The starting design is an antibody Fv modelled against a largely helical face of a helix-turn-helix domain-containing protein from Morganellaceae.

Target: MSVTPLGRLLRNIRKSTHELLKDMASALDISVAQLSAIELGKRGMSPDVAEKLLAAYDVPVNREQLSILIDSSQQVYKEDFKDATEKQRDAFVLFARKYKELPETELNTILEKLQK

Starting design: VH: EVQLVESGGGLVQPGGSLRLSCAASGLILRDNFMRWVRQAPGKGLEWVSLILSEGSIYYADSVKGRFIISRHNSKNILYLQMNSLRAEDTAVYFCARVEQLLVIDVWGQGTAVTVSA VL: DIQLTQSPSFLSASVGDRVTITCRASQGIVRRLAWYQQKPGRAPKLLIYAASTLYSGVPSRFSGSGSGTVFTLTISSLQPEDFATYYCQQNYNLAGTFGQGTKLEIK

All structures and outcomes here are computed predictions, untested by experiment. Numbering is sequential along each chain; binder residues are marked VH or VL, and unmarked residues are the target's.

In CDR-H3, VH L101 and VH L102 form backbone hydrogen bonds with A55. Nearby, VH F33 rests against E51, K52 and A55, while VL R32 forms a salt bridge with E19 and VL Y92 hydrogen-bonds to D23. Each design is built on and compared with the reference, the best design so far.

## Design 1

Q: What do VH I57L, VH Y58H, VL Y55H and VL N93T do?

A: Predicted binding is greatly improved, and this becomes the reference. In CDR-H2, VH Y58 hydrogen-bonds to D29 and K52, whereas histidine only grazes D48 and K52. The other edited sites make little or no contact. Elsewhere, VH F33 gains packing with L54 and VH L52 with A55, while VH S53 trades its E51 hydrogen bond for packing. Closer seating may explain the gain, but no single edit can be credited.

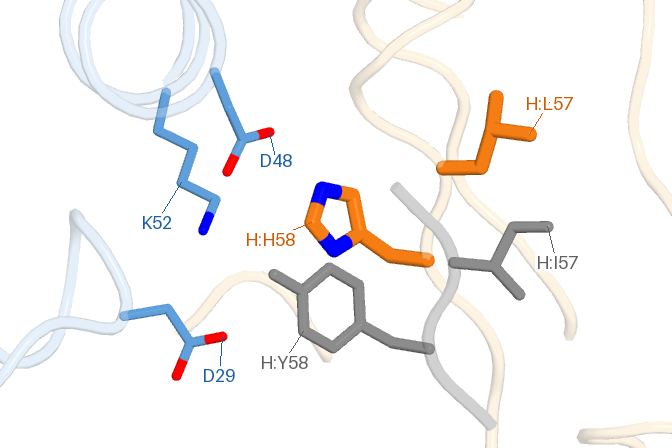
VH Y58H and VH I57L, old side chains gray and new orange, with target D29, D48 and K52 in blue. Dashes in these pictures mark polar contacts in a single prediction; the text counts only contacts that most of the models share.

## Design 2

Q: How do VH L101P, VH L102W, VL Y92W and VL L94I fare?

A: They are predicted to be strongly deleterious, leaving no reliable binding mode. In the reference, both VH leucines bond to the A55 backbone. Proline lacks an amide hydrogen and tryptophan is bulky, so either could disrupt that pairing.

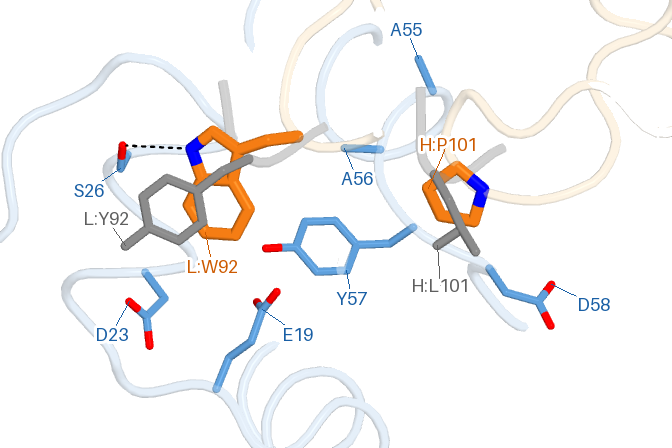
VL Y92W and VH L101P with target D23, S26, A55 and Y57.

## Design 3

Q: What follows from VH F33L, VH L52G and VL V30L?

A: Predicted binding is sharply reduced, and the binder cannot be placed confidently. VH F33 normally covers L54 and A55, and VH L52 covers E51, K52 and A55. Shrinking both probably removes hydrophobic support for this helix.

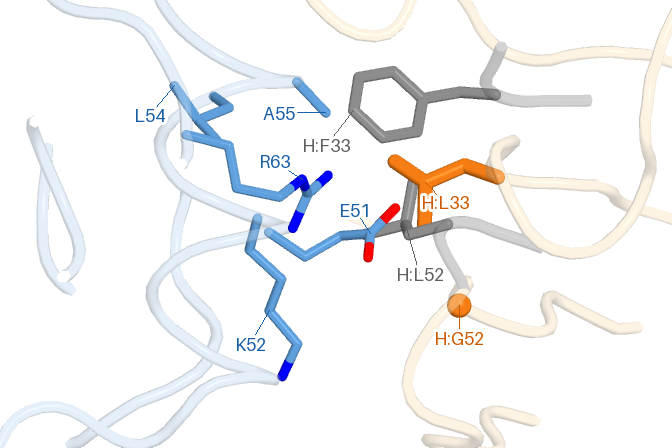
VH F33L and VH L52G with target E51, K52, L54 and A55.

## Design 4

Q: What about VH G55R, VH H58Y and VL T93N?

A: Predicted binding is essentially unchanged, so the reference stays. The restored tyrosine hydrogen-bonds to D48 and leans on K52, while the other sites still only brush D48 and S26. Undoing two edits from Design 1 at no clear cost suggests neither is essential, unless the arginine compensates.

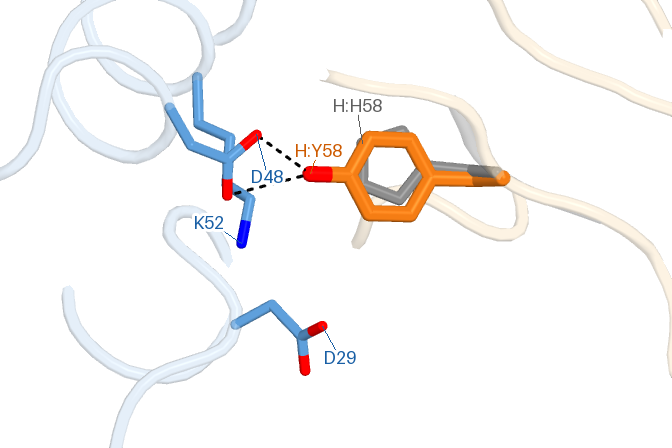
VH H58Y with target D29, D48 and K52.

## Design 5

Q: What happens with VH F33W, VL R32H and VL L94D?

A: The set is predicted to be highly deleterious, with no dependable placement. VL R32 pairs with E19, bonds to the A56 backbone and lies against Y57; a shorter, mostly neutral histidine is unlikely to do all that. The other edits may also disturb packing.

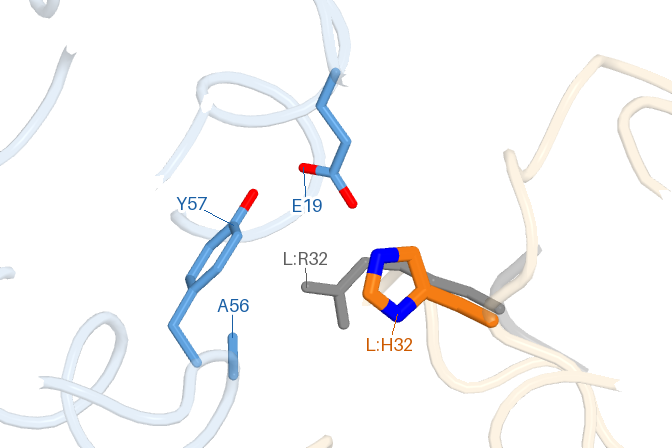
VL R32H, overlaid on the reference pose, with target E19, A56 and Y57.

## Design 6

Q: What is the effect of VH F33N, VH Q100N, VH L102W and VL T93N?

A: Predicted binding is greatly reduced, and the complex is uncertain. Polar asparagine probably replaces VH F33 poorly against L54 and A55, and tryptophan may not fit where VH L102 meets A55 and A56.

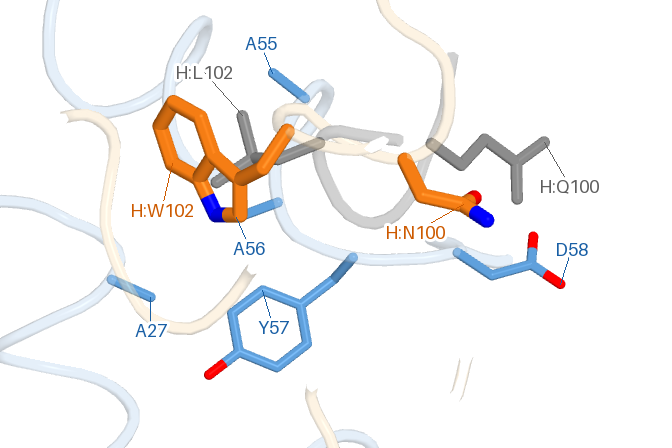
VH Q100N and VH L102W, overlaid on the reference pose, with target A55, A56 and D58.

## Design 7

Q: Where do VH F33D, VH S53Y and VL Y92P lead?

A: Predicted binding is much reduced, with no trustworthy orientation. Aspartate would put charge against nonpolar L54 and A55, and proline cannot supply the side-chain hydrogen bond from VL Y92 to D23. Either could contribute.

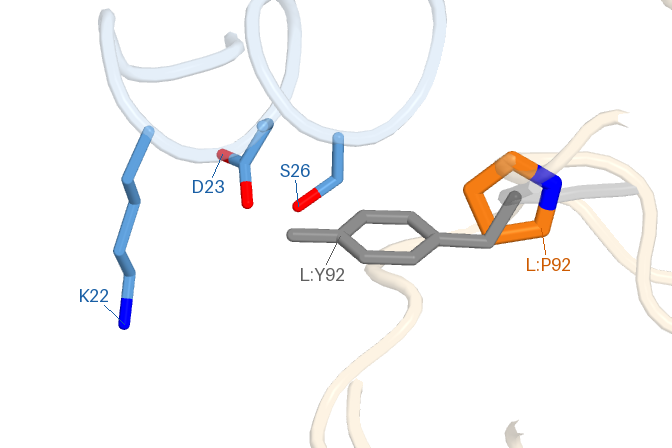
VL Y92P, overlaid on the reference pose, with target K22, D23 and S26.

## Design 8

Q: How do VH F33L, VH L52I, VH L101V and VL R32K perform?

A: Though chemically conservative, they are predicted to be strongly deleterious, and no clear binding mode emerges. Shape may matter around A55, and lysine keeps the charge for E19 but lacks arginine's broad hydrogen-bonding group.

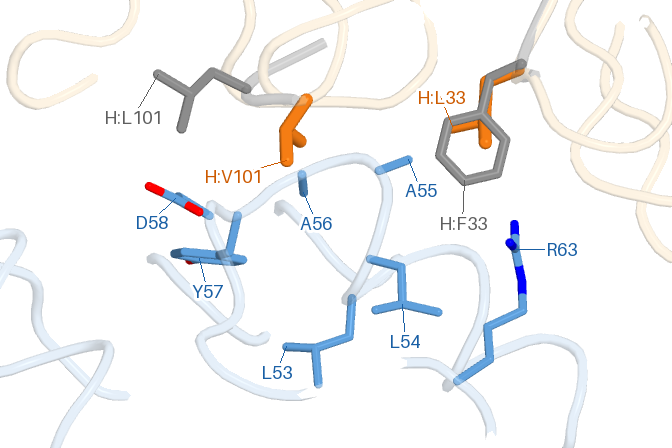
VH L101V and VH F33L, overlaid on the reference pose, with target L54, A55 and Y57.

## Design 9

Q: What comes of VL V30R, VL R32L, VL Y92R and VL L94A?

A: Predicted binding is severely reduced, leaving the binder's position unresolved. Leucine cannot keep the E19 salt bridge, and alanine offers K52 less surface. The new arginines apparently fail to compensate, despite the nearby acidic E19 and D23.

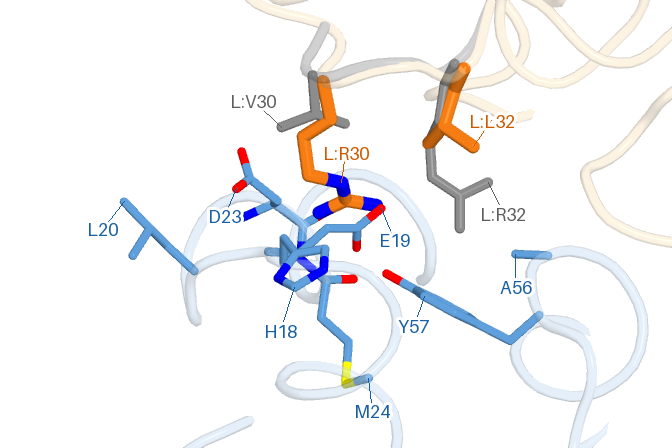
VL V30R and VL R32L, overlaid on the reference pose, with target E19, D23 and A56.

## Design 10

Q: What do VH E99R, VH Q100P and VH V103I do?

A: They are predicted to be beneficial and are carried into a new reference. VH Q100 rests against D58, whereas proline lightly touches L54, A55, Y57 and D58. VH position 99 still only grazes A55, and VH position 103 makes no lasting contact. These contacts do not explain the gain. Proline may stiffen CDR-H3, or arginine may suit the acidic surroundings.

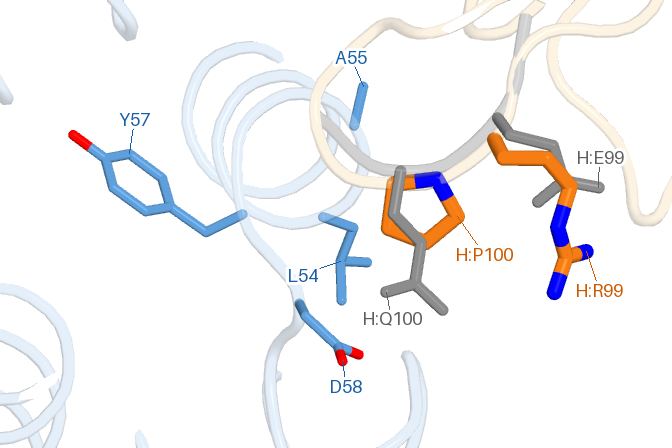
VH Q100P and VH E99R with target L54, A55, Y57 and D58.

## Design 11

Q: How do VH G55N, VH L101M, VH L102V and VL Y92F fare?

A: Predicted binding is greatly reduced. The backbone bonds to A55 survive, but valine loses the packing of VH L102 against A55 and A56. Phenylalanine, lacking a hydroxyl, loses the D23 hydrogen bond. Both losses are plausible causes.

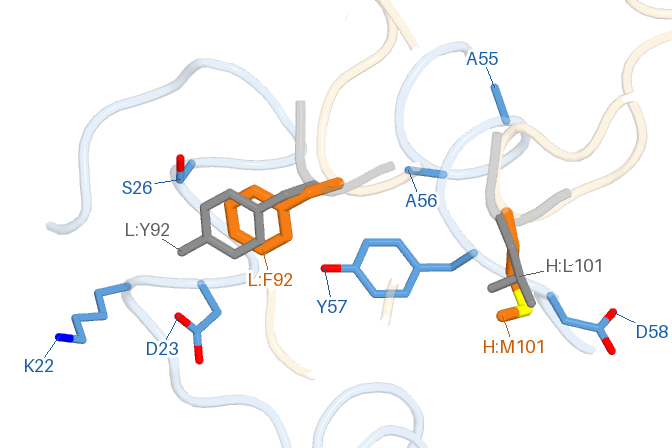
VL Y92F and VH L101M with target D23, S26, A55 and Y57.

## Design 12

Q: What follows from VH F33S, VH L101F and VL L94F?

A: The combination is predicted to be highly deleterious. VH F101 adds contacts with A56 and D58, but serine only skims E51 and A55. The binder shifts, and VH L52 and VH S53 lose packing against A55 and E51, respectively. The VH F33 ring may therefore help seat its neighbours.

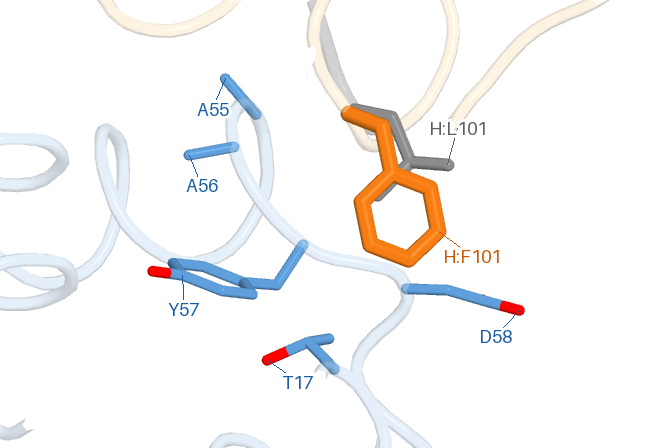
VH L101F with target A55, A56, Y57 and D58.

## Design 13

Q: What happens with VH S53R, VH L101V and VH L102F?

A: Predicted binding is sharply reduced, without a credible bound arrangement. Branched valine and bulky phenylalanine may distort the CDR-H3 pairing with A55. Arginine could complement E51 in charge, yet may crowd it.

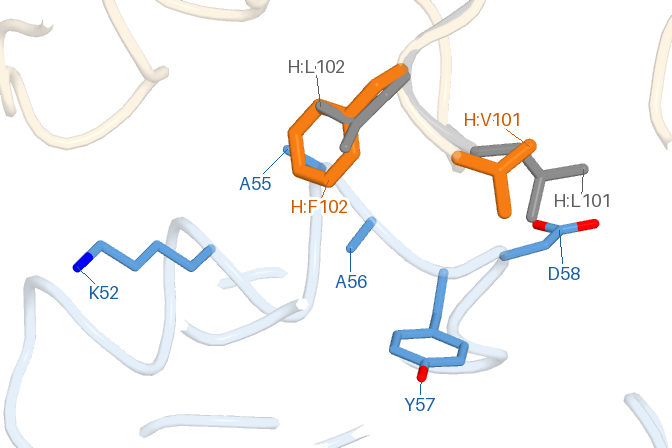
VH L101V and VH L102F, overlaid on the reference pose, with target A55, A56 and Y57.

## Design 14

Q: What about VH P100Y, VH L101I and VL V30N?

A: They are predicted to be strongly deleterious. Tyrosine gains packing with Y57 and D58, isoleucine keeps leucine's contacts, and asparagine exchanges packing against E19 and D23 for hydrogen bonds to D23 and the H18 backbone. The contacts offer no clear cause; lost loop rigidity or the cost of burying polar groups might contribute.

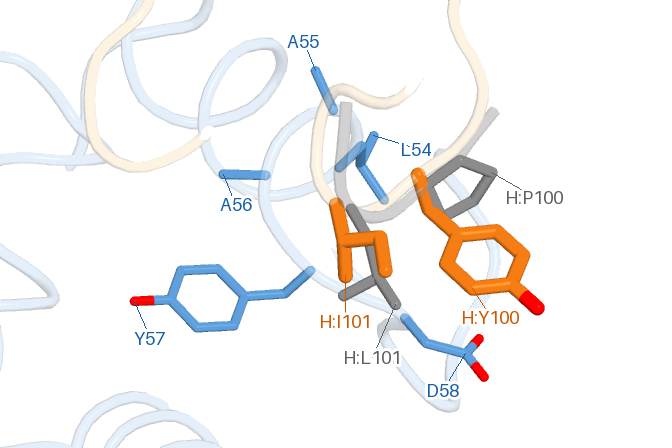
VH L101I and VH P100Y with target A55, Y57 and D58.

## Design 15

Q: What is the effect of VH S53Y, VH L101F and VL V30S?

A: Predicted binding is reduced. Tyrosine extends beyond E51 to L54 and R63, and phenylalanine adds T17, D58 and an A56 backbone bond. Serine, however, scarcely reaches E19 and D23. Losing valine's packing, or strain from the larger rings, may outweigh the additions.

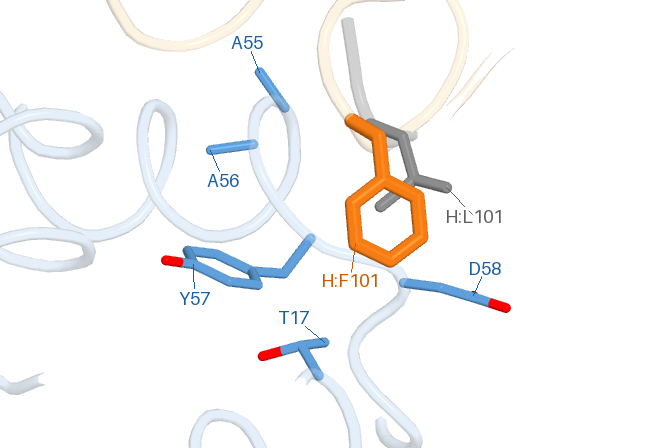
VH L101F with target T17, A55, A56, Y57 and D58.

## What the predictions favor

Design 10 is the best overall, with predicted binding greatly improved over the start. It carries VH I57L, VH Y58H, VH E99R, VH Q100P, VH V103I, VL Y55H and VL N93T.

Final design: VH: EVQLVESGGGLVQPGGSLRLSCAASGLILRDNFMRWVRQAPGKGLEWVSLILSEGSLHYADSVKGRFIISRHNSKNILYLQMNSLRAEDTAVYFCARVRPLLIIDVWGQGTAVTVSA VL: DIQLTQSPSFLSASVGDRVTITCRASQGIVRRLAWYQQKPGRAPKLLIYAASTLHSGVPSRFSGSGSGTVFTLTISSLQPEDFATYYCQQNYTLAGTFGQGTKLEIK

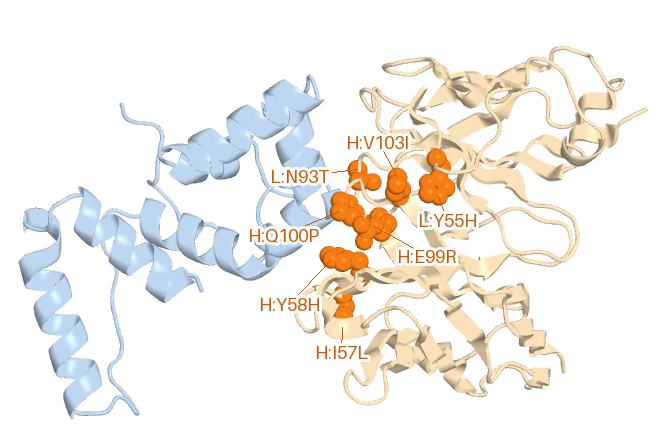
The final complex, with the target pale blue, the binder pale orange and side chains changed from the start as orange spheres.

Because edits always come in groups, preferences at single positions are inferences. The predictions favor leucines at VH 101 and VH 102, pairing with the A55 backbone, alongside hydrophobic VH F33 and VH L52 and a small VH S53. On the light chain, they favor VL R32 for the E19 salt bridge, VL Y92 for the D23 hydrogen bond, and aliphatic VL V30 and VL L94 for packing.

Predicted gains come from edits around this core, including the set with VH P100. Within it, the predictions argue against shrinking, enlarging or adding charge to side chains, and even against combining conservative swaps. Extra contacts alone do not ensure better predicted binding.